# Fitting an antibody to a helix-turn-helix protein

A glutamate sits in a loop just past one of the target's helices, offering its negative charge to any binder that comes close. The target is a helix-turn-helix domain-containing protein from Alphaproteobacteria, possibly one domain of it, and the binder is an antibody Fv. All structures and outcomes here are computed estimates that only experiments could confirm.

Target: MTIREIFARNLRRLRHSRRLSQEKLAHLAGIDRTYVSSLERSVYSPTIDMVATLATILEVSPEDLLRADLAVAAPGETTREELFPS

Starting antibody: VH: QVQLVQSGGEVKKPGASVKVSCKASGYTFTDYRLSWVRQAPGQGLEWMGWIFPGKGITNYEQKFQGRVTMTTDTSTGTAYMELRSLTSDDTAVYYCARRSKFRGGVGATKGMEVWGQGTTVTVSS VL: DIQLTQSPDSLAVSLGERATINCKSSQSVLYSFTGKNLLAWYQQKPGQPPKLLIYWASTRESGVPDRFSGSGSGTDFTLTISSLQAEDVAVYYCQQSLVYPITFGGGTKVDIK

Folding the sequences together gives this model.
């Protein structure tokens, strides 16, 4: 997968996990819903600042949006946060 | 030590505005969201929204959209919440609260770990 | 929006006895990326701001006595005070942070019988 495709997948999955519509995410980010849709379809490459803005809204770090290995945890499994506490 | 210290109580008339301040200390102000939560007399807690300092990204609860403005001054480490067009229904204690963030992870917040002392706003004619 | 319904609205418990508070969410509060239920419990004593007791449904915040425990998953959650002390007289609130807006339960007042 390209980095743009990884970003699109992660953005969509994180948005869905928060039950945010594309419209609500766009409103919070100060952009058009169609731009969110284009990002999630890998049509555009976001700027670094846009990655940071979307990460802030989704309450993740910018690198989480760019990780190829972003995966859901099964109930009871050890999470990355439990393995690498701050 | 981490602290949030809020401005003093205020008495306002209907139609006025109020701006409550929240001075943060003991941590990196721009690393954490600040939420504003209010509590009407004898009532429960009501989330108003949060702001991410520095960038100024805000997330307001819908009933306050258009009446509330949350801002920060990163040079002083101070957050502000302004509520406009006050009515008697806005009489409450207003709290600022710092949300936690788990470092290096996918946003599994622990909740609001640190609270200001509260600011009483009374709206009466 | 996710509504949180607490029960009972109030309870009176004898010193040293168990207090049990329930919180039911209208939707799951499970965050799939961490496997954590994003549900917290707060204690609020008269004239004070709320204090975080429990996060992730069952993890005690640092400095919270062992008599406080949280349990449950998905939509049904419980705060238990195993041996009520005089200083535990307060209102207790649950709170979810998975879905915006962040919402609180209506509160449960705990008193000494």

That glutamate is E59. Numbering runs sequentially along each chain. Antibody residues are always marked heavy or light, and unmarked residues belong to the target. Each trial modifies the incumbent, the best design so far, and is compared with it.

1. What happens with heavy G104→M + light Y31→V + light L98→M? Heavy G104 grazes R80, light Y31 rests on S17, and light L98 brushes S17, R18 and R19. The design ranks far lower. Light M98 gains contact with S17 and a backbone hydrogen bond to R18, but light V31 only skims the helix and heavy M104 finds no partner. The antibody shifts, pulling heavy I57 off T53 and T56. Losing the tyrosine's broad ring may contribute.

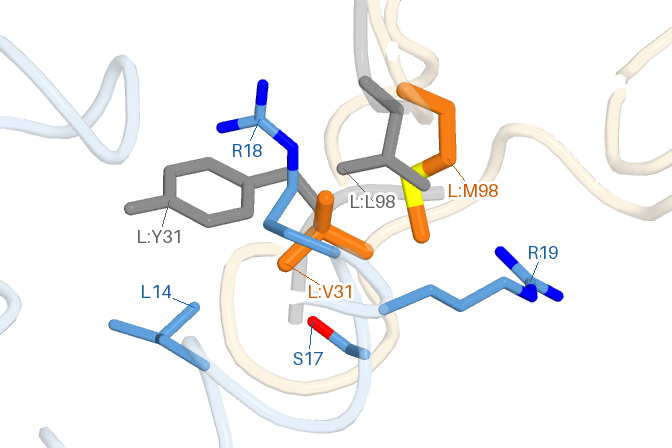
Light L98→M and light Y31→V near L14, S17, R18 and R19, with old side chains gray, new ones orange and target residues blue. Dashes in these pictures mark polar contacts in a single prediction; the discussion ignores those that don't recur across predictions.

2. How does CDR-H3 take heavy K101→M + heavy R103→T + heavy V106→N? Heavy K101 has no steady partner, heavy R103 grazes S86, and heavy V106 lies against V60. This comes out far behind in the prediction. None of the new residues holds a contact, and the antibody again slides toward L28. A polar asparagine plausibly suits the greasy V60 poorly.

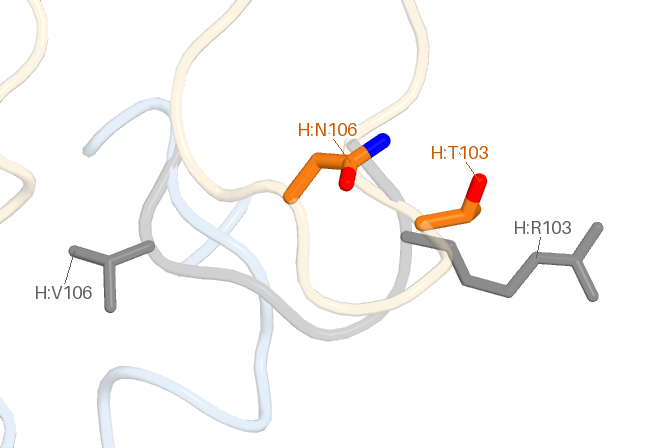
Heavy V106→N and heavy R103→T, with no target residue near enough to draw.

3. What about heavy F102→G + heavy G107→R + light Y31→V? Heavy F102 has no lasting contact, heavy G107 brushes E81, and light Y31 sits on S17. A much weaker binder is expected. Neither new heavy residue engages the target, and light V31 hardly reaches S17. The tyrosine is again a suspect, though moving glycines around could also reshape CDR-H3.

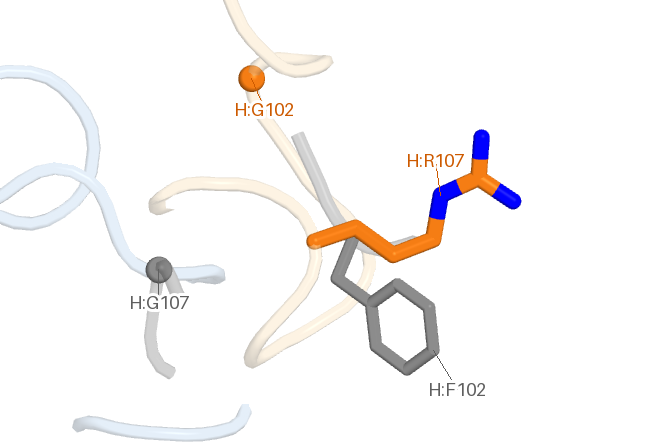
Heavy F102→G and heavy G107→R, with no target residue in drawing range.

4. Where does heavy F52→Q + heavy R99→Y lead? Heavy F52 covers T56, while heavy R99 forms a salt bridge with E59. By the model, the result is much less likely to bind. Heavy Q52 just grazes L28, heavy Y99 just grazes E59, and the antibody moves away from T53 and T56. Giving up a ring and a charge pair together probably loosens this side of the interface.

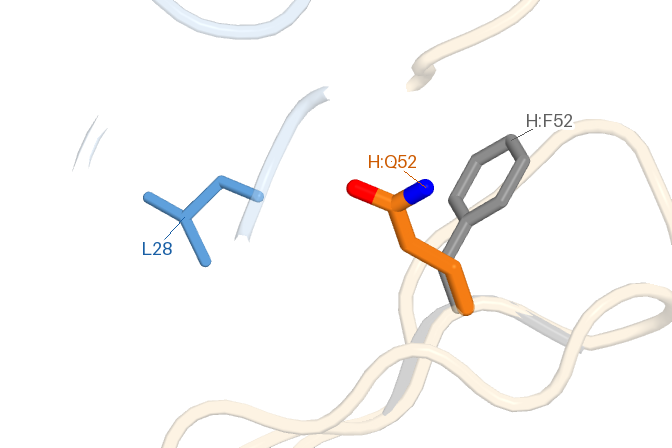
Heavy F52→Q beside L28.

5. Does heavy G105→N + heavy V106→I make a difference? Heavy G105 skims V60, S61, D64 and E81, and heavy V106 leans on V60. The ranking stays about level, so the starting design remains the incumbent. Heavy I106 keeps V60 and reaches D64 and L70, while heavy N105 has no steady contact. There seems to be room for a larger hydrophobic side chain at heavy 106.

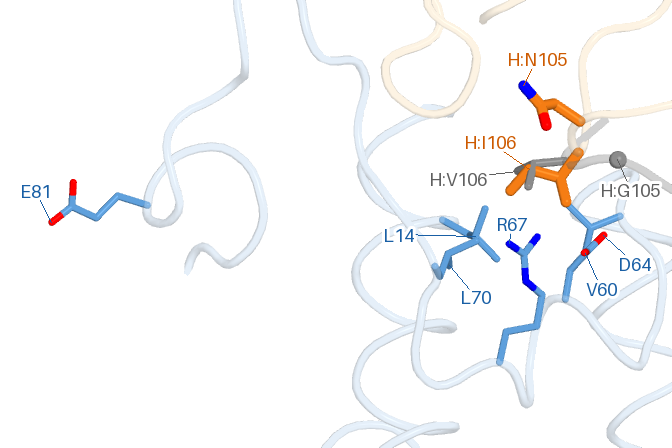
Heavy V106→I and heavy G105→N among L14, V60, D64, R67, L70 and E81.

6. How does heavy A108→V + light F33→D fare? Heavy A108 brushes E81. Light F33, in CDR-L1, nestles among R13, L14, S17, L70, A71 and V72. The pair is expected to hurt badly. Light D33 makes a salt bridge with R13 and a hydrogen bond to S17, but abandons the hydrophobic residues, and heavy V108 touches nothing steadily. An exposed charge pair is probably poor payment for uncovering that patch.

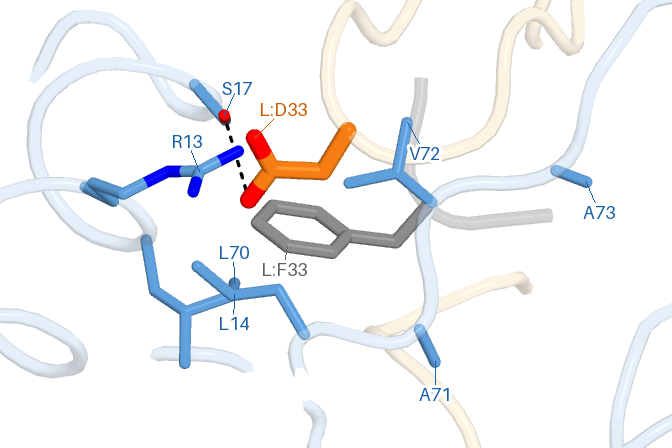
Light F33→D with R13, L14, S17, L70, A71, V72 and A73.

7. And heavy V106→F + light F33→Q? The valine contacts V60, and the phenylalanine fills the patch around L14 and L70. The prediction is essentially a tie, and the incumbent stays. Light Q33 touches L14 and hydrogen-bonds to S17. Heavy F106 lies against D64, R67 and L70, with a backbone hydrogen bond to D64. Uncharged glutamine may fit better than aspartate, or the new ring may compensate by covering L70.

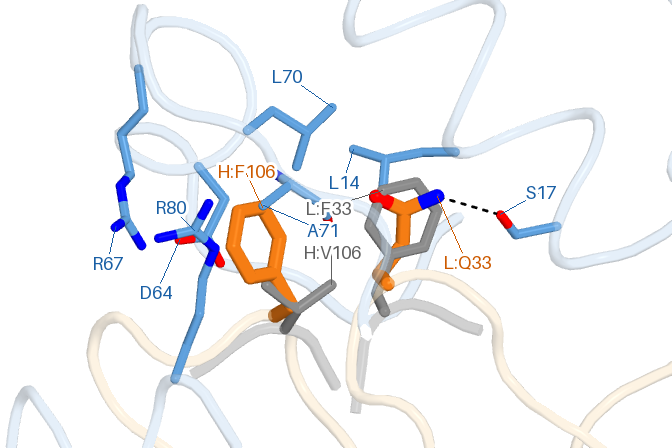
Light F33→Q and heavy V106→F amid L14, S17, D64, R67, L70, A71 and R80.

8. What comes of heavy T109→L + light L30→F? Heavy T109, in CDR-H3, only grazes E59, and light L30 has no steady partner. The design ranks higher and becomes the incumbent, carrying both replacements forward. Heavy L109 settles against E59, while light F30 brushes A73. Elsewhere, heavy W50 meets T56 and heavy R103 pairs with E63, although heavy R99 nears the like-charged R18. Closer packing around E59 is a plausible cause, but neither replacement is tested alone.

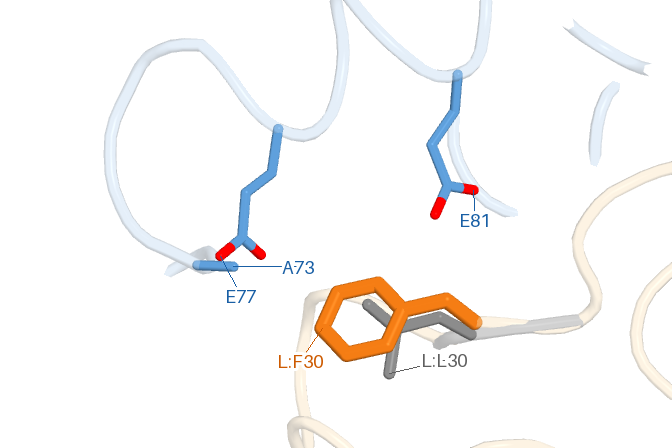
Light L30→F near A73, E77 and E81.

9. What is the effect of heavy V106→P + light L98→I? In the new incumbent, heavy V106 touches V60 and D64, and its backbone hydrogen-bonds to D64. The backbone of light L98 bonds to R18. The variant comes out behind in the prediction. Heavy P106 loses its contacts, and light I98 trades its hydrogen bond for packing against R18 and R19. Proline lacks a backbone NH and restricts the loop, either of which could matter.

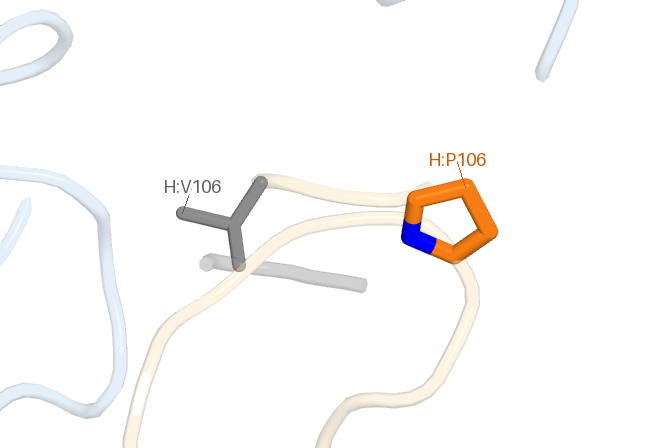
Heavy V106→P, with no target residue close enough to show.

10. How does heavy G105→H + light S28→R + light Y31→L compare? The backbones of heavy G105 and light S28 hydrogen-bond to S61 and R19 respectively, and light Y31 rests on S17. It ranks much lower. Both hydrogen bonds vanish, although light L31 does contact L14 and S17. Light R28 may be unwelcome beside the positive R19, and once more the tyrosine is gone.

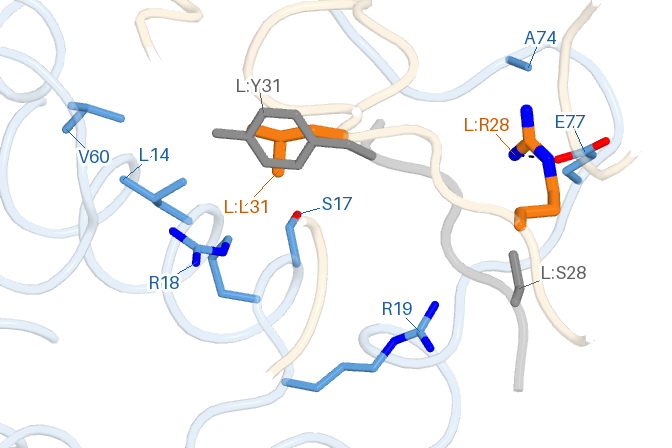
Light Y31→L and light S28→R with L14, S17, R18, R19, V60, A74 and E77.

11. What follows from heavy R99→N + heavy F102→W + light F30→L? Heavy R99 pairs with E59 close to R18, heavy F102 now spans T56 and P62, and light F30 brushes A73. Expected binding is far weaker. Heavy N99 and light L30 have no steady contacts, and heavy W102 keeps only P62. Heavy W50 also leaves T56 and I57, so thinner coverage of that helix end may matter as much as the lost salt bridge.

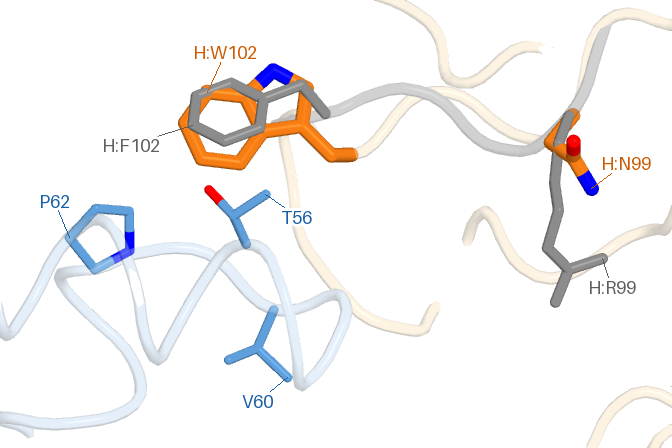
Heavy F102→W and heavy R99→N near T56, V60 and P62.

12. What does heavy R33→Y + light S32→E + light I102→Y do? Heavy R33, in CDR-H1, hydrogen-bonds to the T56 backbone and lies along E59. Light S32 bonds to A73 backbone to backbone, and light I102, in CDR-L3, has no partner. The design comes out ahead in the prediction, and all three replacements enter the incumbent. Heavy Y33 keeps the arginine's contacts and adds packing against T56. Light E32 keeps its bond and gains S17 and V72. Light Y102 and heavy W50 both form hydrogen bonds to E59. Neutral donors seem to suit that carboxylate, though the credit cannot be divided.

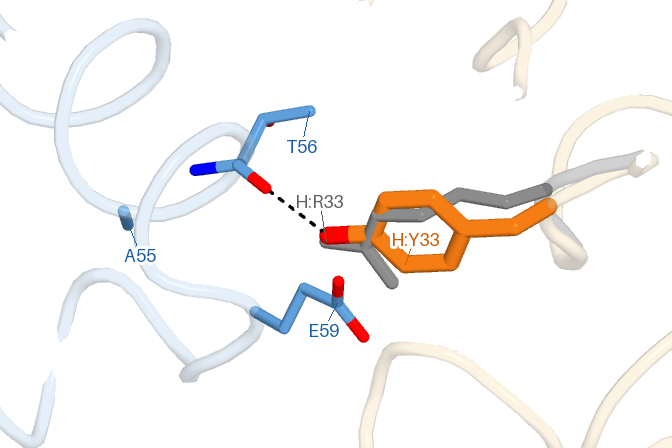
Heavy R33→Y beside A55, T56 and E59.

13. Does heavy F52→Y + heavy G104→K + light S97→K shift the balance? Heavy F52 covers T56, heavy G104 grazes E81, and light S97 grazes R18. The ranking hardly moves, and the incumbent holds. Heavy Y52 still covers T56, while both lysines make only glancing contact. Either ring apparently serves at heavy 52.

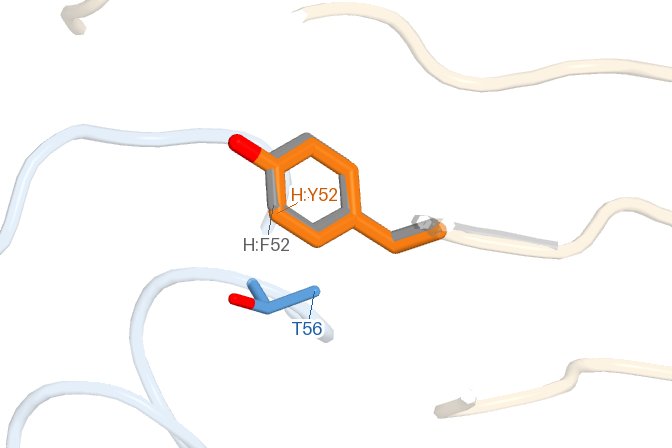
Heavy F52→Y against T56.

14. What happens under heavy R99→G + heavy K101→P + heavy V106→L? Heavy R99 makes its salt bridge to E59, heavy K101 brushes S86, and heavy V106 contacts V60 and D64. Predicted binding is about the same, so nothing carries forward. Heavy G99 and heavy P101 have no steady contacts, while heavy L106 preserves the packing and backbone bond at D64. The salt bridge looks dispensable here, perhaps because E59 now has other donors.

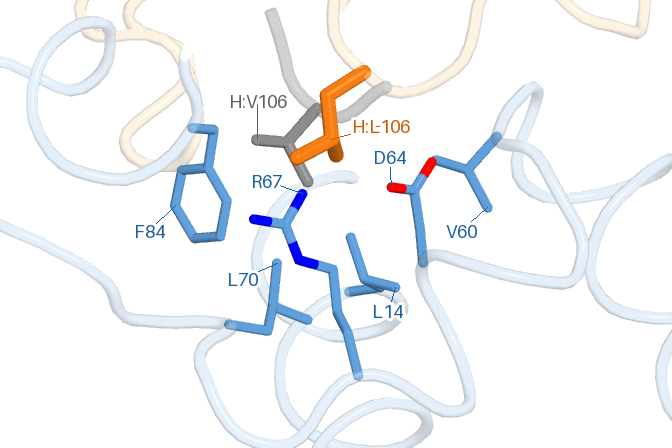
Heavy V106→L among L14, V60, D64, R67, L70 and F84.

15. How does CDR-L1 respond to light S28→P + light F33→L? Light S28 bonds to R19 through its backbone, and light F33 touches R13, L14, S17, L70 and V72. The model sees little difference, and the incumbent is kept. Light P28 retains the bond, presumably through its carbonyl. Light L33 still covers L14 and L70, which may be the core of this patch.

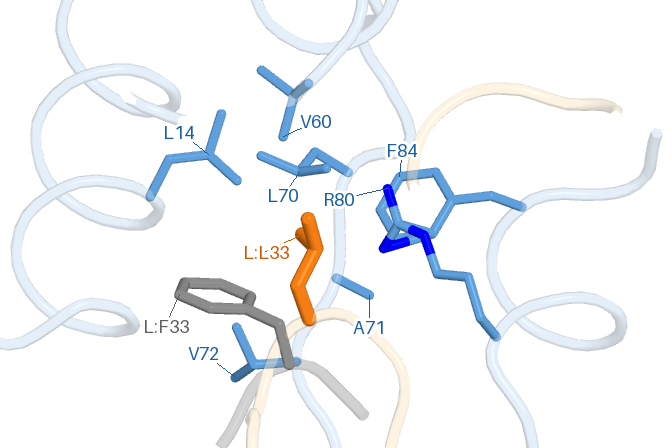
Light F33→L with L14, V60, L70, A71, V72, R80 and F84.

16. Where does heavy Y33→I + heavy N59→S + heavy G107→A land? Heavy Y33 bonds to the T56 backbone and lies against T56 and E59. Heavy N59 touches L28, and heavy G107 skims E81. The design ranks lower. Heavy A107 gains contact with E81, but heavy S59 scarcely reaches L28 and heavy I33 keeps only E59. Hydrogen bonds from heavy W50 to E59 and heavy V106 to D64 also disappear. Isoleucine cannot donate a side-chain hydrogen bond, which likely contributes.

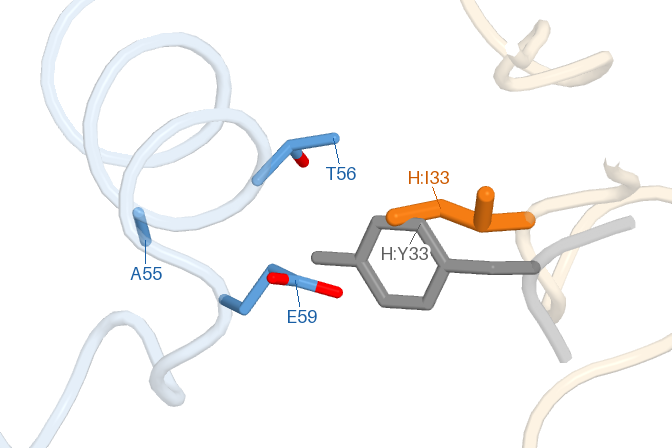
Heavy Y33→I next to A55, T56 and E59.

The best design is the one from trial 12, combining heavy R33→Y + heavy T109→L + light L30→F + light S32→E + light I102→Y. It ranks far higher than the start, and its interface is predicted with confidence.

Final antibody: VH: QVQLVQSGGEVKKPGASVKVSCKASGYTFTDYYLSWVRQAPGQGLEWMGWIFPGKGITNYEQKFQGRVTMTTDTSTGTAYMELRSLTSDDTAVYYCARRSKFRGGVGALKGMEVWGQGTTVTVSS VL: DIQLTQSPDSLAVSLGERATINCKSSQSVFYEFTGKNLLAWYQQKPGQPPKLLIYWASTRESGVPDRFSGSGSGTDFTLTISSLQAEDVAVYYCQQSLVYPYTFGGGTKVDIK

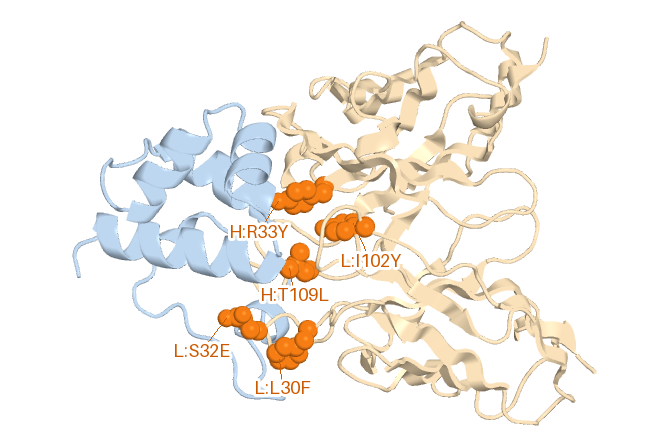
The whole final complex, with the target pale blue, the antibody pale orange and side chains that differ from the start shown as orange spheres.

So what does this target want? Since replacements come in groups, each lesson is an inference. Above all, the predictions favor enclosing E59 and T56. That means tyrosines at heavy 33, light 100 and light 102 and tryptophan at heavy 50 for hydrogen bonds, a ring at heavy 52, and leucine at heavy 109. With those in place, the arginine at heavy 99 appears optional.

Around L14, V60 and L70, the predictions favor hydrophobic cover: phenylalanine or leucine at light 33, and valine, isoleucine or leucine at heavy 106. Along S17 to R19, they favor keeping light Y31 and the backbone hydrogen bonds from light 28 and light 98. They argue against aspartate at light 33, asparagine or proline at heavy 106, aliphatic substitutes for light Y31, and losing the hydrogen bond donor at heavy 33.